The target was the DNA-binding transcriptional regulator YhcF (GntR family).

Target sequence: MEIVLEPQSRTPIYQQLRDRIVEAIAGGGLRYGEALQSVRGLAVAFGINPATVVKAYDSLREDGFLTTNAKSGSVVACDPDHPVQSSPSFDWHDRVRMLFAEEIAKGVPLQSLLDECDAVATSFTGADRGLQA

Starting minibinder sequence: SDFYSKEEIEKIFDEADEYYREAFAGTEYAKAVEELIENPESEYSYKLYSLFVTGDPNIKEKAEQYLKEYLEEQ

Predicted complex (target, then binder):
Amino acid sequence: MEIVLEPQSRTPIYQQLRDRIVEAIAGGGLRYGEALQSVRGLAVAFGINPATVVKAYDSLREDGFLTTNAKSGSVVACDPDHPVQSSPSFDWHDRVRMLFAEEIAKGVPLQSLLDECDAVATSFTGADRGLQA
Amino acid sequence: SDFYSKEEIEKIFDEADEYYREAFAGTEYAKAVEELIENPESEYSYKLYSLFVTGDPNIKEKAEQYLKEYLEEQ
């Protein structure tokens, strides 16, 4: 698993770490039952404040992406092959509606927006992982 | 700042280990503390380090509760 953090981003480091882990789960880079590094191990590997790693891991647990195992520590609690829900979260539609509205209001052509959505969605299904080879 | 050198991070964990050794020295929890220091991947090690690195104001009381739970699960 490769995680890239952007120190210059307005997004807090703990949120970036959380988001990269969620993306890895969605894309198959982290699998259900897989153990993540300890807080110490991750903090050392990325040179970040251990409290920031704790905050990211706590957020992931609260949102159902990690669980705690007494022997293995933090383990992945769900993935596409071990789903915890069958439909989008209750506020998903409203969030997507606002994402589209912002771009449409700025004049982005609708087809360009739809093409970008397709590219993003398929990036998690393995279609863009070089399976064409 | 969110960014630390490897040496700074290692010092933080060394300080956490020393804190718990001293806080529970001579108590029924002393051996459990040493076991958890030797097993940093344990759920209970995570909980103890989390208390220390976040600066929890009730660290000793909460750590004692976690150590009690650890011993009960052995």

All structures and binding outcomes described here were computed rather than measured.

The first mutant introduced E10K+V53R into the starting binder, which served as the template (the best design so far). Binder E10, in helix 1, only grazed target R40, while V53, in helix 3, rested against target P50 and A51. Once both replacements were in the sequence, predicted affinity was far lower. The binder could not be placed on the target with confidence, so no new contacts could be assigned. A long, charged arginine may have fitted poorly on the small nonpolar patch, but its effect was not separated from the charge reversal at position 10.

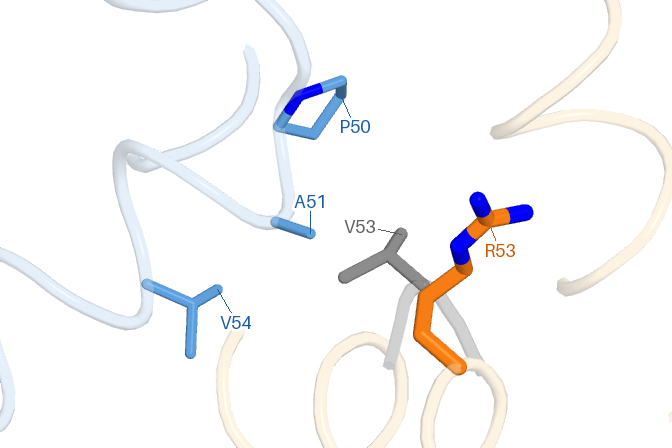
V53R with target P50, A51 and V54, showing the old side chain in gray, the new one in orange and target residues in blue. Dashes in these pictures mark polar contacts in a single prediction; the text counts only contacts that most of the models share.

In E41N+F52Y, the replaced residues were loop residue E41, whose backbone hydrogen-bonded to that of target G73, and F52 in helix 3, which had no lasting target contact. Carrying this pair, the binder was predicted to attach about as firmly as the template, which was retained. N41 kept the backbone bond, an interaction that needs no particular side chain, and Y52 found no steady partner. Binder T54 gained contact with target V54, without evident benefit.

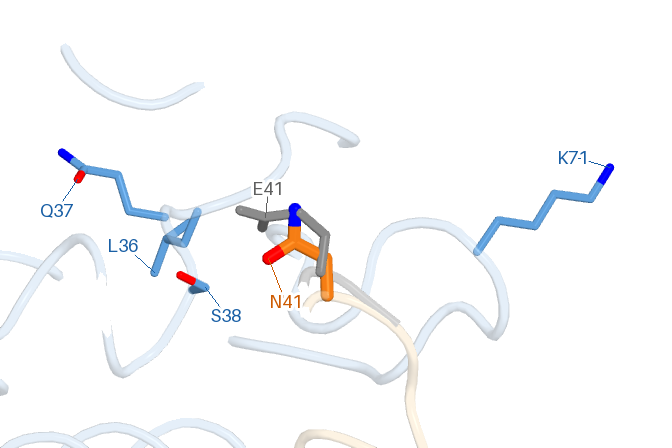
E41N with target L36, Q37, S38 and K71.

E41N+Y49D combined the same loop replacement with one in helix 3, where Y49 lightly brushed target R40. Modelled binding was better than that of the template, and both replacements were carried forward. Binder D49 lay against target R40 and formed a salt bridge with it, and binder D17 gained a salt bridge to the same arginine. N41 only skimmed target S38, K71, S72 and G73 in this model. Placing carboxylates around the positive arginine was the likely source of the gain, although this mutant alone could not establish that.

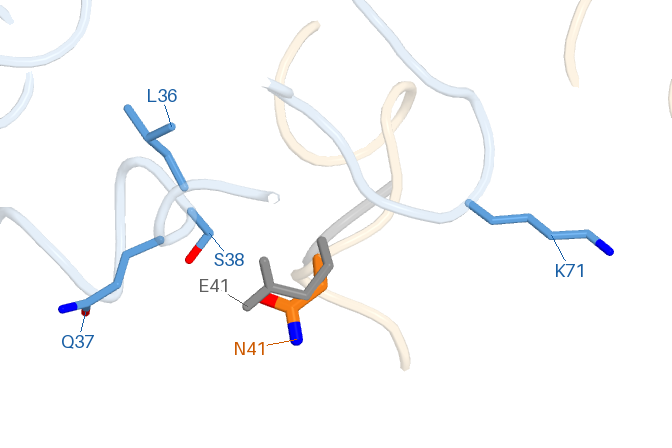
The binder's E41N site beside target L36, Q37, S38 and K71.

S50A removed the hydroxyl from a helix 3 residue that sat against target V54. The prediction was a better binder, and this mutant became the template. A50 touched the same valine, so the gain involved no new partner. Alanine probably suited the site because it favors a helix and meets a nonpolar side chain without burying a polar group.

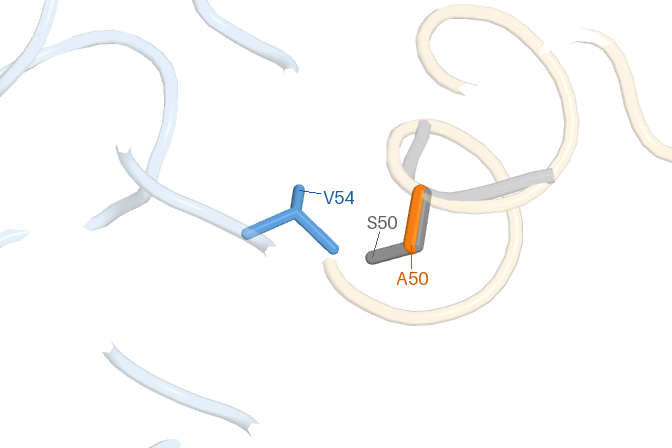
S50A with target V54.

A50R+Q65E replaced that alanine, next to target V54, together with Q65 in helix 4, which made no steady target contact. Grafting the pair onto the template loosened its predicted grip, and the mutant was dropped. R50 still touched target V54 and reached target D58 to form a salt bridge. Binder N41 also gained a hydrogen bond to target S38, and binder V53 met target V54. These additions did not explain the decline. Fitting a bulky, charged group into the alanine's place may have been costly, though Q65E could also have contributed.

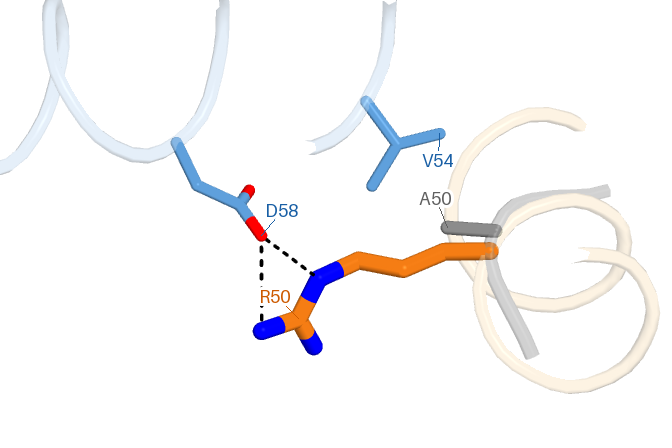
A50R with target V54 and D58.

Y4L altered the binder's N-terminal loop, where Y4 made a backbone hydrogen bond with target G47 and both touched and hydrogen-bonded to target N49. With leucine in the sequence, computed affinity was higher, and Y4L joined the template. L4 kept the backbone bond and the packing but gave up the hydrogen bond to N49. Nearby, binder F3 shifted from target I48 to target L5, and binder I9 picked up contact with target P50. A smaller aliphatic side chain may have let the loop settle more favorably.

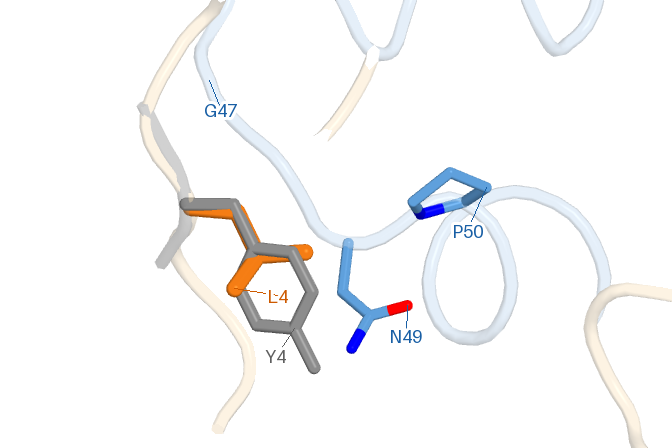
Y4L with target G47, N49 and P50.

L4I+F13E changed this leucine, which lay at target G47 and N49, and F13 in helix 1, which covered target R40 and P50. Carrying both, the binder was expected to attach less firmly, so neither was kept. I4 reproduced the leucine's contacts, whereas E13 touched target R40 without a salt bridge and lost P50. Among other shifts, binder F3 returned from target L5 to I48, and binder S1 lost its hydrogen bond to target N49. Removing the aromatic cover over the proline was a plausible cause, but the branching of isoleucine could also have disturbed the loop.

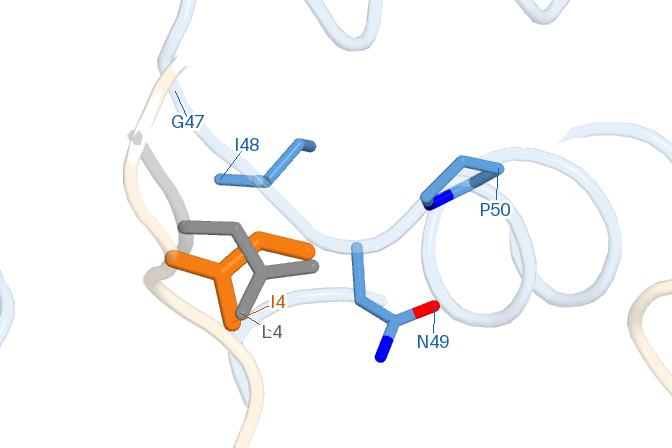
L4I with target G47, I48, N49 and P50.

E22K reversed the charge of a helix 1 residue that had no stable contact with the target. Predicted binding was on par with that of the template, which stayed as it was. K22 likewise found no target partner, suggesting that charge at this position mattered little.

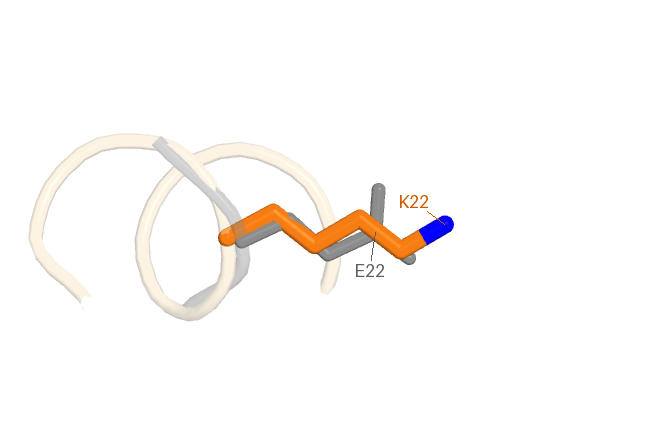
E22K, with no target residue near enough to be drawn.

F52I exchanged an aromatic side chain for an aliphatic one at a helix 3 position that did not steadily engage the target. The computed result was essentially no change in binding, and the replacement was not adopted. I52 also stayed out of the interface. Binder V53 gained packing against target V54 while binder D49 lost its packing against target R40, shifts that were apparently minor or offsetting.

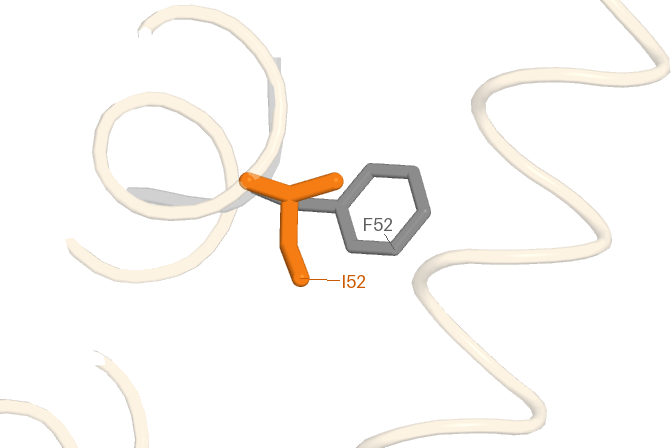
F52I, with no target residue within drawing range.

E43V replaced a helix 3 glutamate that lay against target T68 and A70 and shared a backbone hydrogen bond with A70. Grafting it onto the template left the modelled grip about the same, and E43 was retained. Valine touched both target residues, but the backbone bond disappeared, as did the contact of binder T54 with target V54. Packing at this site seemed not to require a negative charge.

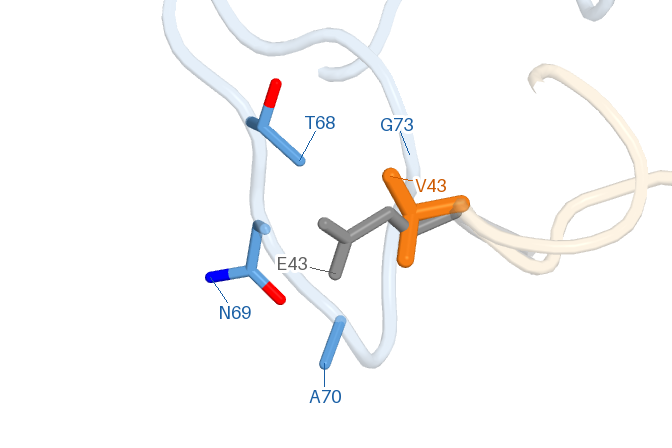
E43V with target T68, N69, A70 and G73.

I9W+N41W introduced tryptophan at two sites. Binder I9, in helix 1, had nestled among target A43, V44, G47 and P50, and N41 had made the backbone bond to target G73. Once both were in the sequence, expected affinity was far lower, and the mutant was discarded. W9 left target A43 and V44, lay along G47 through P50, and hydrogen-bonded to the backbone of G47 and I48. W41 touched target S38 and S72 but lost the G73 bond. Binder D2 lost its contacts with target I13 and T52, and binder S1 its bond to target N49. The large ring at position 9 may have displaced the N-terminal loop, although neither tryptophan was tested alone.

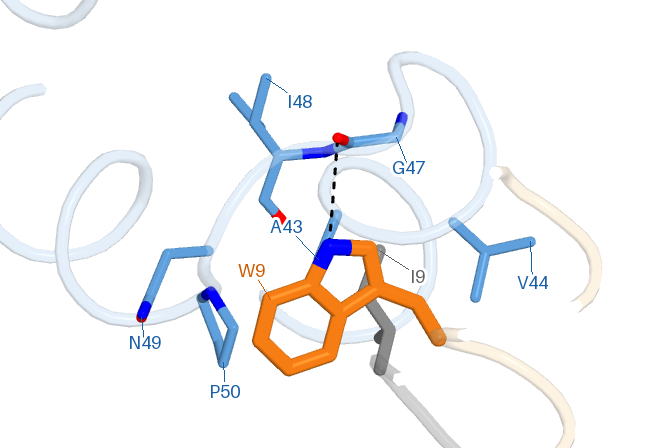
I9W with target A43, V44, G47, I48, N49 and P50.

S42N enlarged a loop residue that made only glancing contact with target A70 and K71. With this replacement, the binder was predicted to attach with roughly equal firmness, and the template stood. N42 hydrogen-bonded to the backbone of target A70, but binder E43 stopped packing against that alanine, and binder D49 against target R40. The new bond may simply have balanced these losses.

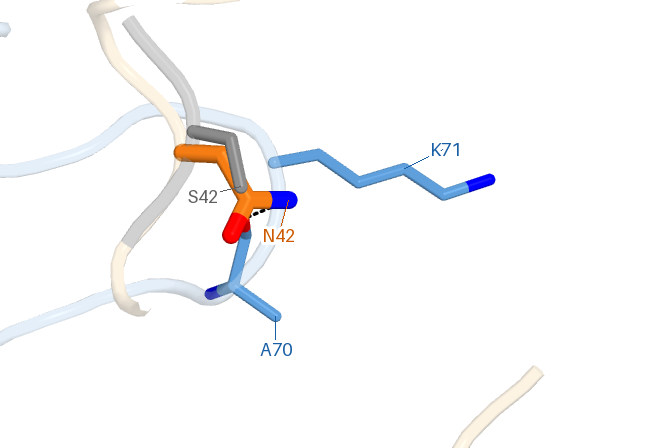
S42N with target A70 and K71.

T54R replaced the helix 3 threonine that leaned on target V54. Computed binding afterward was comparable to that of the template, so the threonine stayed. R54 traded the valine contact for a salt bridge with target D58, while binder V53 gained contact with target V54 and binder D49 lost packing against target R40. The salt bridge perhaps did little more than repay the cost of taking its charges out of water.

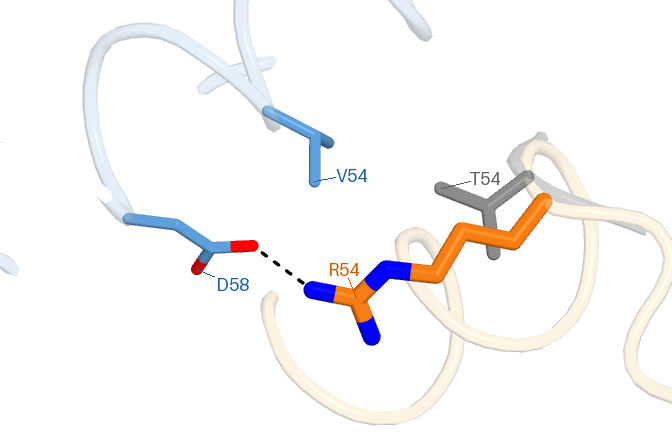
T54R with target V54 and D58.

N41E restored the starting residue at the loop position whose backbone bonded to target G73. The prediction was no appreciable change in binding, and N41 remained in the template. E41 made the same backbone bond. Because this reversion left D49 in place, it pointed to Y49D as the source of the earlier gain from E41N+Y49D.

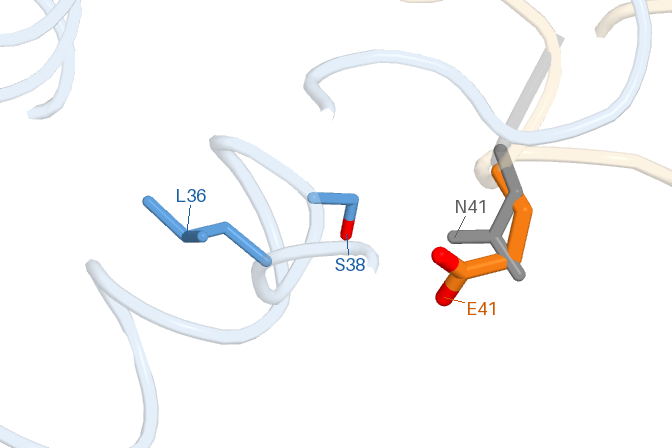
N41E with target L36 and S38.

L4H put a polar ring in place of the leucine that touched target N49 and bonded through its backbone to target G47. Grafted onto the template, it weakened the predicted grip and was not kept. H4 preserved both interactions and added a hydrogen bond to N49, and binder I9 gained contact with target I48, so the contacts alone did not account for the result. Histidine and tyrosine both hydrogen-bonded to N49, yet both fared worse than leucine, suggesting that aliphatic packing was worth more here than that bond.

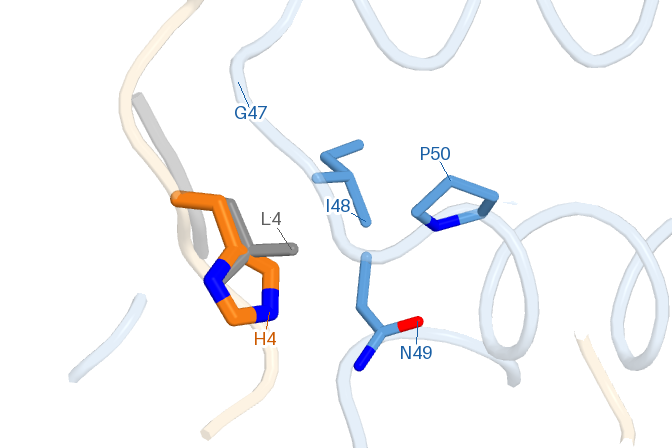
L4H with target G47, I48, N49 and P50.

E10L removed a charge from helix 1, where E10 only just reached target V44 in the template. Once it was in the sequence, modelled affinity was essentially unchanged, and E10 was kept. L10 likewise only grazed the valine, probably burying too little of its nonpolar surface to help.

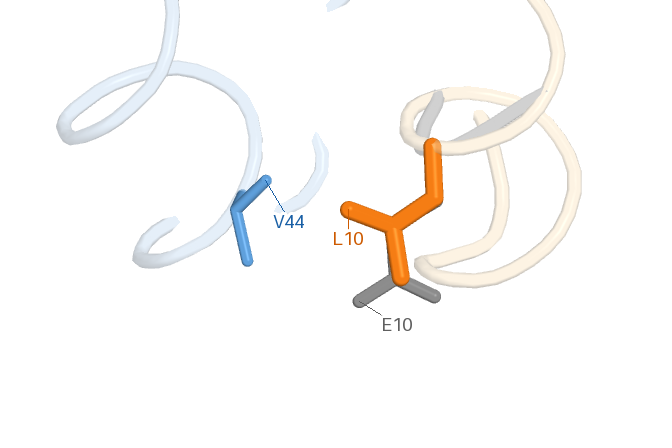
E10L with target V44.

I12Y replaced a helix 1 isoleucine that rested on target P50. Carrying it, the binder was predicted to attach less firmly than the template, and the mutant was set aside. Y12 still touched the proline, but binder F3 lost target L5, and binder V53 took over from binder T54 against target V54. The larger ring may have altered how the binder was seated.

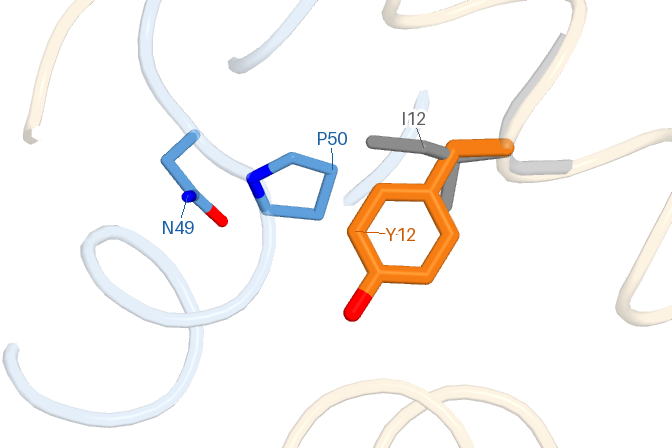
I12Y with target N49 and P50.

The best design overall carried Y4L+E41N+Y49D+S50A. It was predicted to bind far better than the starting design, and its interface was modelled with confidence.

Final sequence: SDFLSKEEIEKIFDEADEYYREAFAGTEYAKAVEELIENPNSEYSYKLDALFVTGDPNIKEKAEQYLKEYLEEQ

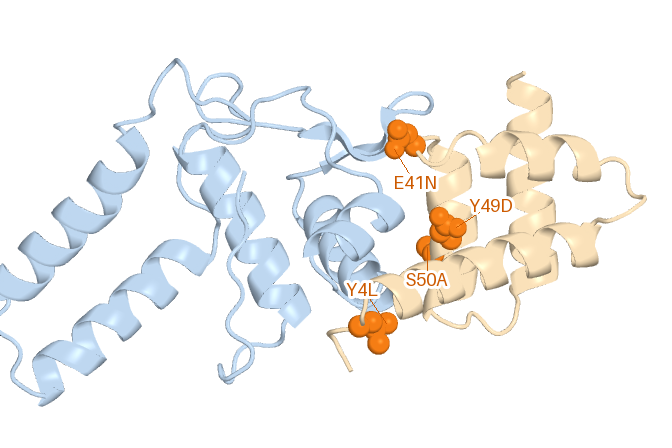
The whole final complex, with the target in pale blue, the binder in pale orange and side chains that differ from the start as orange spheres.

Taken together, the predictions favored a binder that covered the target's nonpolar patches with closely fitting side chains. Binder I9, I12, F13 and V53 surrounded target P50, with I9 extending to A43 and V44, and a small alanine at binder position 50 suited target V54. The N-terminal loop was held by backbone bonds to target G47 and N49, with binder F3 against target L5, P7 and I13, and leucine was preferred to tyrosine or histidine at position 4. The favored charge pairing was at target R40, met by binder D49 and D17. Binder Y46, never varied, hydrogen-bonded to target D58 and R61, while positions 41 to 43 tolerated modest changes and single replacements at 10, 22 and 52 mattered little.

The predictions argued against an enlarged aromatic residue at binder position 12. They also disfavored tryptophan at 9 and 41, arginine at 50 or 53, and glutamate at 13, although these were seen only in double mutants. New salt bridges to target D58 and extra hydrogen bonds came with no predicted gain, and so gave no reason to sacrifice compact nonpolar packing.